# Nanobody substitutions against phosphopantetheine adenylyltransferase

The target is phosphopantetheine adenylyltransferase from Gammaproteobacteria.

Target sequence: MSEAKHVRAAYTGTFDPITNGHADVIRRAAGMFSELIVAVASNSSKKSIFDHAERVELAQLALADVDNVTVMSAQGLIVDFARKHGVAVLVRGVRGVGDYEYEKQMAVMNRHLAPEIETVLLAPSPEYAHISSTLVREIAFLDGRITGLVPEVVAKRLHEKTSG

Starting nanobody, numbered sequentially along the chain: QVQLQESGGGLVQAGGSLRLSCAASGSIFGIDFMGWYRQAPGKQRELVAAILGNGETHYANSVKGRFTISRDNAANTVYLQMNSLKPEDTAVYYCNVLTAFEDTRSPAYWGQGTQVTVSS

A model of the two together, with the target as the first chain:
């Protein structure tokens, strides 16, 4: 049999914070590709719980056990990041029709900008399909009961942020 | 297009009860988060109760023990049972849903809301 192709992929997001939903999709993508870069996008949102450095650190800690995953800071267009890092595939998570329509539009735009880069859409496992960073932030401030929604390191940091 | 319809608000005396309903129309099959928010005059909208796709419920401390959120999956409807109402609960109540897995688009579907007024 021929050797499997060496394909480097990237999963981009804000990760404020990284969730068990993100981790599920990332782990599954890491099983499909030779290397996976988790690209933590810069943002200027004044409502971010975690600053950029914190979001990178939390993602690194949450994914430390995945050998072929590298977490990096990313700025600007994701296709420029992909070209710079030899990324052939962009991975995004979707759960339903609304997600698909948005991600399709983004994939079409990215292909227009960089025809050599493909986008793959992955569905999260059913037990994680309800989890997003927005939900986590809402619940964290509501009653703090975020166990099972986020990696343990993230839960600890959120409790420190919301308690004090 | 998805539309949210809140109902069940009204004027009630302190200590009274109301049951709010939120029906979603359109294609939001598989809603994974539904929540009730409220906005008092001059204040920001705040989440007071949420129910997740797995049935787990969450409440703000100010309403815990008095409010109960529930959902009817067949009707794609969420309810807020409000007991032991206080004047501080006076607000316009809105329901909302989150349907996006990624935080890359505007997630909010806001209805017109339903007014709850609690007299002392």
């Amino acid at each position: 049999m021929s050797e499997a192709k060496h394909v480097r992929a990237a999963y981009t997001g804000t990760f404020d914070p990284i969730t068990n939903g993100h981790a599920d999709v990332i782990r599954r993508a890491a099983g499909m590709f030779s290397e996976l870069i988790v690209a933590v996008a810069s943002n200027s949102s004044k409502k971010s719980i975690f600053d950029h450095a914190e979001r990178v650190e939390l993602a690194q800690l949450a994914l430390a056990d995945v050998d072929n995953v590298t977490v990096m800071s990313a700025q600007g267009l994701i296709v420029d990041f992909a070209r710079k890092h030899g990324v052939a595939v962009l991975v995004r998570g979707v759960r339903g029709v609304g997600d698909y329509e948005y991600e399709k539009q983004m994939a079409v735009m990215n292909r227009h900008l960089a025809p050599e880069i493909e986008t793959v859409l992955l569905a999260p496992s059913p037990e994680y399909a309800h989890i997003s960073s927005t939900l986590v932030r809402e619940i964290a401030f509501l009653d703090g009961r975020i166990t099972g929604l986020v990696p343990e390191v993230v839960a600890k940091r959120l409790h420190e942020k919301t308690s004090g | 297009q998805v539309q949210l319809q809140e109902s069940g608000g009204g004027l009630v005396q302190a200590g009274g009860s109301l049951r709010l309903s939120c029906a979603a129309s359109g294609s939001i099959f598989g809603i994974d988060f539904m929540g009730w928010y409220r906005q008092a005059p001059g204040k920001q909208r705040e989440l007071v109760a949420a129910i997740l796709g797995n049935g787990e419920t969450h409440y703000a401390n100010s309403v815990k023990g008095r409010f109960t959120i529930s959902r009817d999956n067949a009707a794609n409807t969420v309810y807020l049972q409000m007991n032991s109402l206080k004047p501080e609960d006076t607000a316009v109540y809105y329901c909302n849903v989150l349907t996006a897995f990624e935080d890359t688009r505007s997630p909010a579907y806001w209805g017109q809301g339903t007014q709850v007024t609690v007299s002392s």

All structures and outcomes below are predictions from a model, and none has been checked by experiment.

## CDR1 and neighboring CDR2

The first candidate combines F29S, G30N and F33M in CDR1 and is predicted to bind better than the starting design, so it becomes the parent for further changes. Where Gly30 has no stable contact, Asn30 hydrogen-bonds to the backbone of target Arg95 and rests against Arg95 and Gly96. Ser29 grazes target Val97, and position 33 shifts from target Leu135 to Glu138. Binder Asp32 also gains a hydrogen bond to target Ser132. The new polar contacts may outweigh some lost CDR3 packing, but no single substitution can be credited.

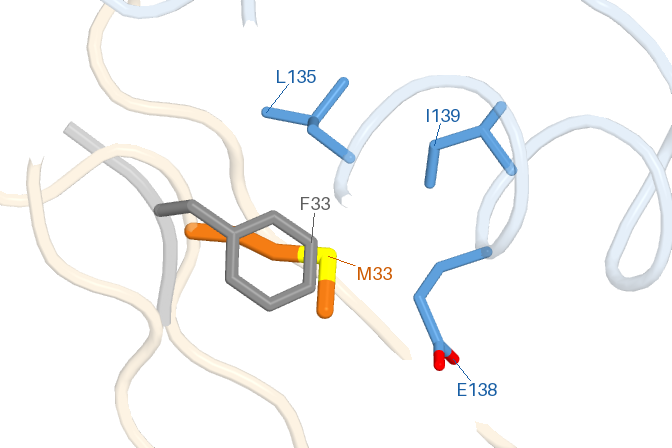
F33M near target Leu135, Glu138 and Ile139, with the old side chain gray, the new one orange and target residues blue. Dashes in these pictures mark polar contacts in a single prediction; the text counts only contacts that most of the models share.

With S29I and L52D, the nanobody is far less likely to bind, by the model, and the parent stays. Binder Leu52 normally lies against target His130, Leu135 and Ile139, whereas this candidate cannot be placed reliably. Burying a carboxylate on that largely nonpolar patch is a plausible cause, although Ile29 may contribute.

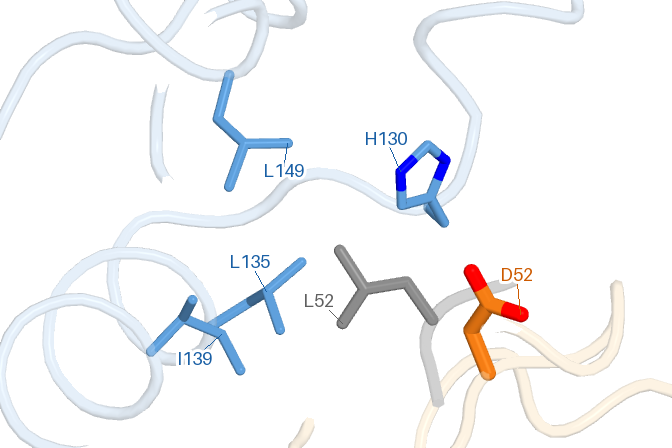
L52D beside target His130, Leu135, Ile139 and Leu149.

## Polar contacts across the loops

The pair D32L and T104D underperforms in silico and is dropped. Thr104 only brushes the target, while Asp104 hydrogen-bonds to its His22, Ser133 and Thr134 and to the backbone of Thr14 and Phe15. Leu32 still touches target His130 but loses the salt bridge to Arg95 and the hydrogen bond to Ser132. Removing all polar character from position 32 may cost more than Asp104 supplies.

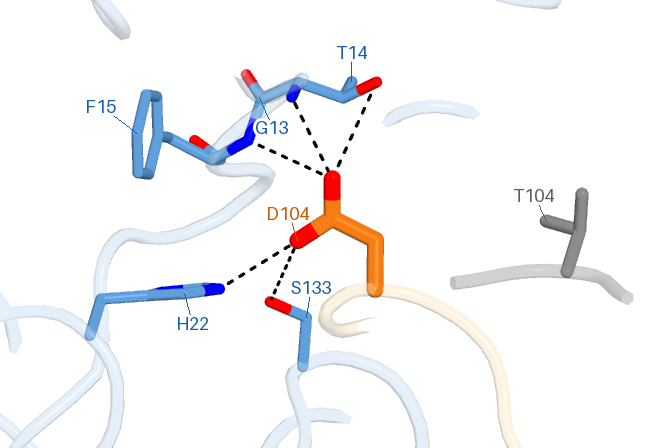
T104D near target Thr14, Phe15, His22 and Ser133, with the old binder laid onto the new pose.

Combining E56S with D103N is computed to be strongly unfavorable, and neither is kept. In the parent, Glu56 forms a salt bridge with target Arg145, and Asp103 hydrogen-bonds to target Thr14 and Thr134. Losing these negative charges may be responsible, but the candidate has no dependable pose to show what changes.

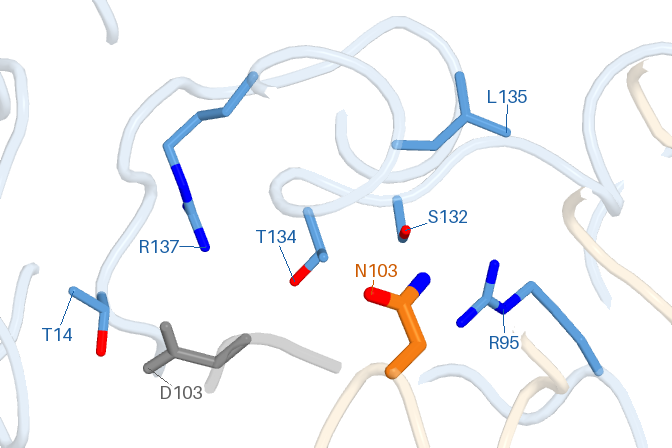
D103N laid onto the earlier design's pose, near target Thr14, Arg95, Thr134 and Arg137.

A candidate carrying T57Q and A108H is predicted to bind far better and becomes the parent. Gln57 keeps the backbone hydrogen bond that Thr57 makes to target Arg145. His108 meets target Glu138, where alanine has no lasting contact, while binder Met33 leaves that residue. Elsewhere in CDR3, Leu98 regains target Leu135, and the backbone at 101 and 102 bonds to target Arg95 and Asp99. A better-seated CDR3 may explain the gain, though the substitutions are not tested separately.

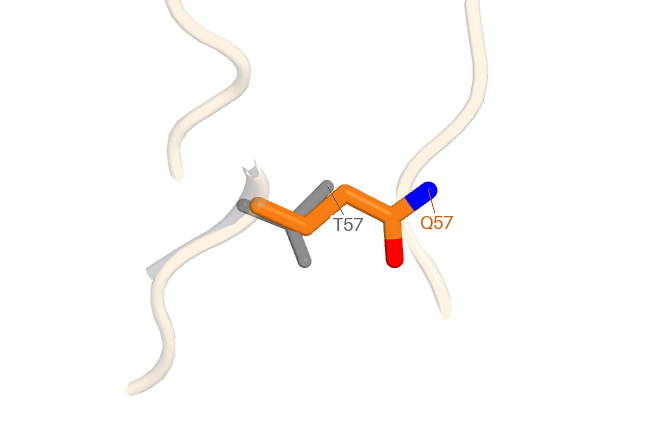
T57Q, with no target residue close enough to be drawn.

Together, E102G and T104D outperform the parent in silico, and both are carried forward. Gly102 keeps the backbone hydrogen bond to target Asp99 and takes over from Phe101 in bonding to target Arg95. Position 104 moves from target Thr14 to His22, and binder Asp103 gains hydrogen bonds to target Tyr11 and the Gly93 backbone. Glycine's flexibility may allow this rearrangement. Because T104D also occurs in an unfavorable pair, its own contribution is unclear.

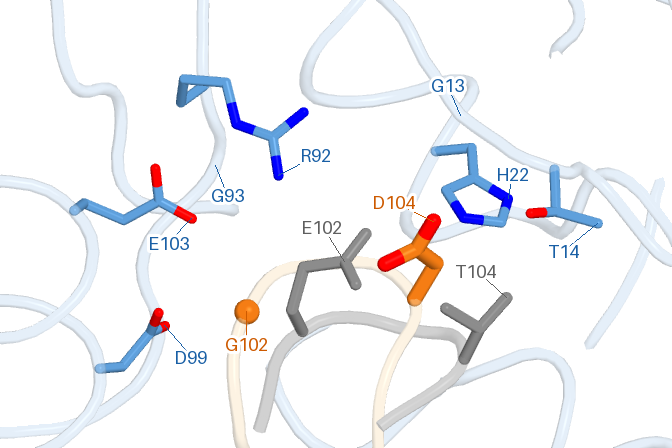
E102G and T104D among target Thr14, His22, Arg92, Gly93 and Asp99.

## Around target His130 and Ser132

Introducing G53L and E56N gives a candidate predicted to bind far worse, so the parent stands. Leu53 presses against target His130, which glycine only skims, but binder Leu52 loses that contact and binder Asp32 loses its bond to target Ser132. Asn56 gives up the salt bridge to target Arg145 and finds no stable replacement. Both crowding and the lost charge could contribute.

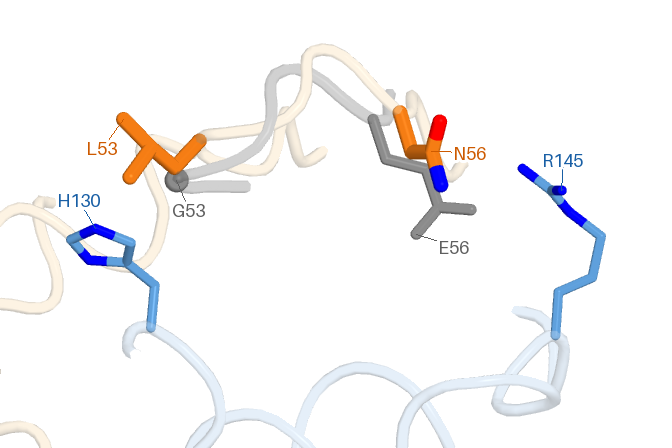
G53L and E56N with target His130 and Arg145.

D32N with N54S leaves predicted binding about the same and is not adopted. Asn32 loses the salt bridge to target Arg95, but keeps the Ser132 hydrogen bond and adds one to the His130 backbone. Ser54 touches target His130 as Asn54 does. Set beside the Leu32 candidate, this suggests that hydrogen bonding matters more than charge at position 32.

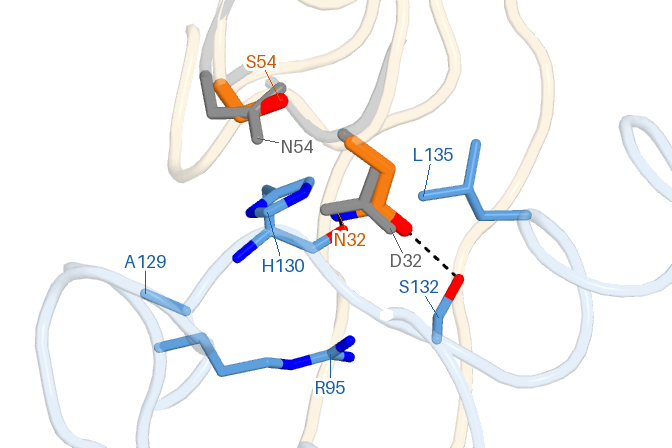
D32N and N54S near target Arg95, His130 and Ser132.

The combination of D32Q and F101W is computed to be roughly neutral, leaving the parent in place. Gln32 likewise retains target His130 and Ser132 without the salt bridge. Phe101 lies across target Gly98, Asp99 and Tyr102, whereas Trp101 packs only against Gly98 and bonds to Asp99 through its backbone. New contacts from binder Asp103 to target Arg92, Arg95 and Glu103 may offset the losses.

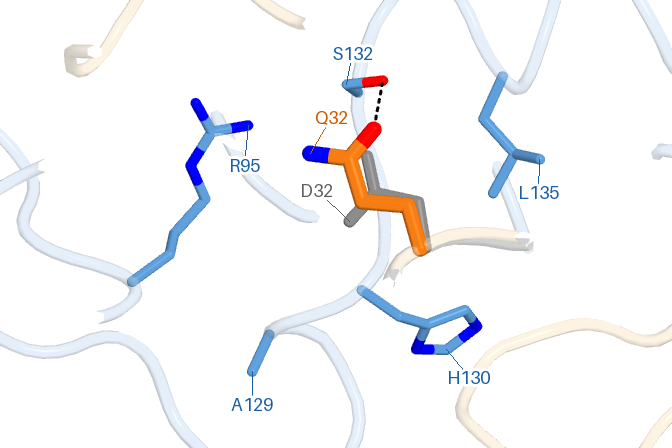
D32Q near target Arg95, His130, Ser132 and Leu135.

## CDR3 and the contacts along the target helices

With F101I, S106A and P107V, the model finds binding about as likely as before, and the parent is retained. Ile101 only grazes the surface that phenylalanine covers, and Ala106 loses serine's hydrogen bonds to target Arg95 and Ser132. Neither residue at 107 engages the target consistently. The lost contacts may be dispensable, or balanced by new ones from binder Asp103 to target Arg92 and Glu103.

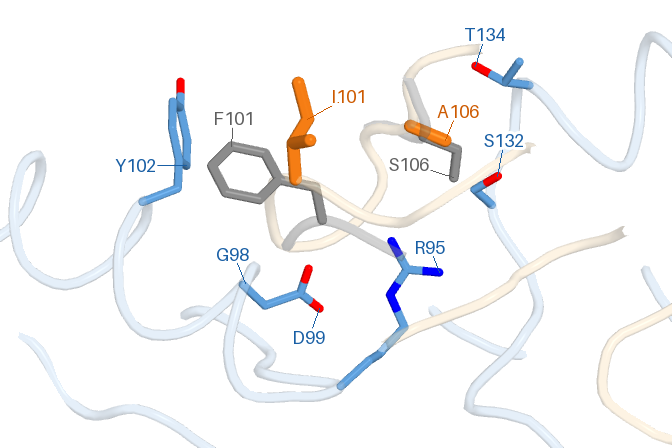
F101I and S106A with target Arg95, Asp99, Tyr102 and Ser132.

H58F plus G102A is computed to be unfavorable and is set aside. Phe58 still packs near target Ile139 and Arg145 but cannot make histidine's hydrogen bonds to Asp143 and Arg145. Ala102 adds packing against target Asp99, Tyr102 and Glu103 while losing the backbone bond to Arg95. Binder Glu56 also loses its salt bridge, and binder Asp103 its bond to target Tyr11. Extra packing apparently does not repay these polar losses.

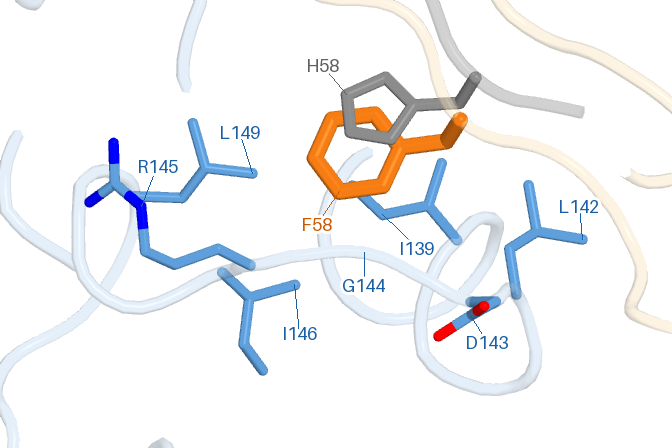
H58F beside target Ile139, Leu142, Asp143 and Arg145.

The candidate with L98G and F101Y underperforms by a wide margin in silico and is discarded. Leu98 sits against target Thr134 and Leu135, while glycine holds neither. Tyr101 keeps target Gly98 and Tyr102 but not Asp99. Binder Ser106 loses its bond to target Ser132, and binder His108 leaves target Glu138. Since other candidates tolerate changes at 101, removal of the leucine is the likelier cause.

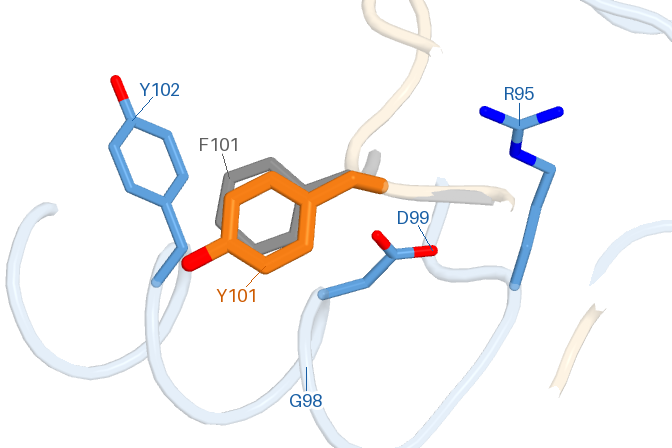
F101Y near target Arg95, Gly98, Asp99 and Tyr102.

Pairing N30S with L52F makes binding much less likely, by the model, and the parent remains. The substitutions replace Asn30, which bonds to the backbone of target Arg95, and Leu52, which fits among target His130, Leu135 and Ile139. No trustworthy pose emerges, so it is only an inference that phenylalanine is too bulky or serine too short.

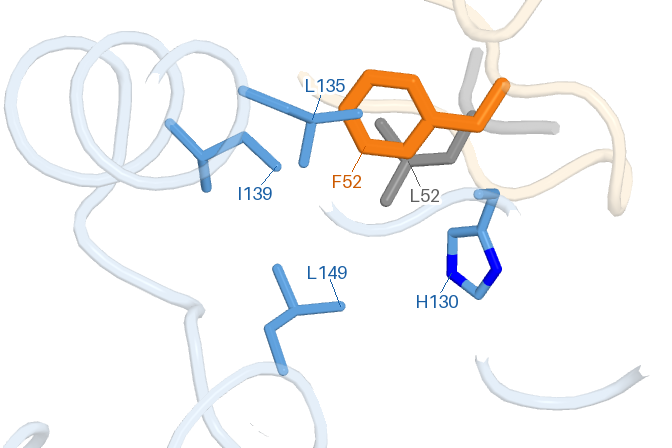
L52F beside target His130, Leu135, Ile139 and Leu149.

S29A and L98P yield a nanobody predicted to bind far worse, and they are not kept. Its placement on the target is uncertain. In the parent, Ser29 merely brushes target Gly96 and Val97, whereas Leu98 packs against target Thr134 and Leu135. Proline could remove that packing and distort the base of CDR3, consistent with the Gly98 candidate.

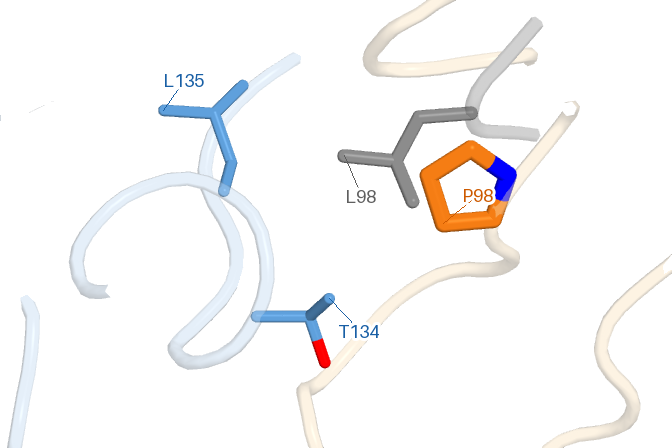
L98P with target Thr134 and Leu135.

The set F101I, R105I and S106A performs about as well as the parent in silico and does not replace it. Ile105 keeps contact with target Tyr102 but loses arginine's salt bridge to Glu103 and backbone bond to Arg95. It also removes a positive charge close to target Arg92, which may compensate. Ile101 and Ala106 again touch the target only lightly, and binder Asp103 again picks up target Arg92 and Glu103.

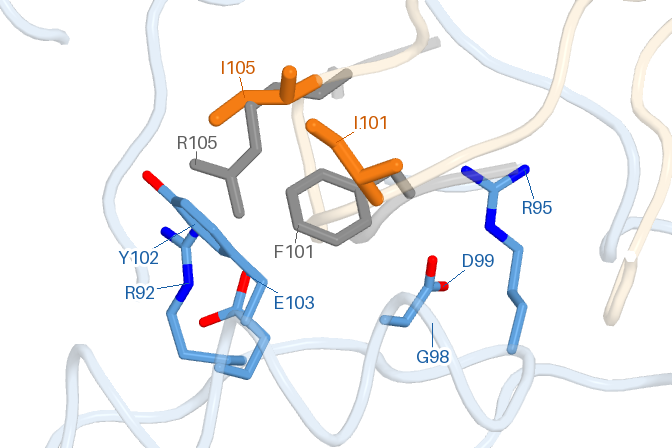
F101I and R105I among target Arg92, Arg95, Tyr102 and Glu103.

## The whole interface

The best design is the parent established by E102G and T104D, which also carries F29S, G30N, F33M, T57Q and A108H. It is predicted to bind far better than the starting nanobody, with a confidently modelled interface.

Final sequence: QVQLQESGGGLVQAGGSLRLSCAASGSISNIDMMGWYRQAPGKQRELVAAILGNGEQHYANSVKGRFTISRDNAANTVYLQMNSLKPEDTAVYYCNVLTAFGDDRSPHYWGQGTQVTVSS

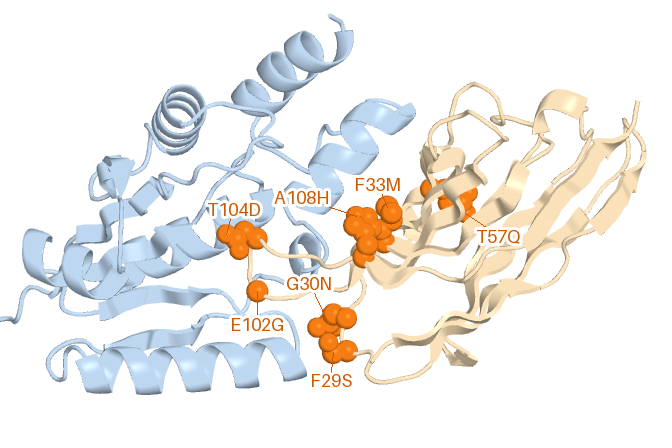
The final complex, with the target pale blue, the binder pale orange and side chains that differ from the start as orange spheres.

The predictions favor medium-sized aliphatic side chains on the surface around target Leu135, supplied by binder Leu52 and Leu98. Beside that patch, they favor an acid at binder position 56 and a hydrogen-bonding histidine at 58, facing target Arg145 and Asp143. Binder position 32 appears to need a polar group that reaches target Ser132, and Asp, Asn and Gln all serve. The improved combinations also place Asn30 at target Arg95, His108 at target Glu138, and a flexible Gly102 next to Asp103, which bonds to target Tyr11 and Gly93. Binder positions 54, 101 and 105 to 107 accept some variation.

Because every candidate carries several substitutions, these preferences remain inferences. With that caveat, the predictions argue against charge or aromatic bulk at binder position 52, a large residue at 53, glycine or proline at 98, loss of the acid at 56, and purely nonpolar side chains at 32 or 58.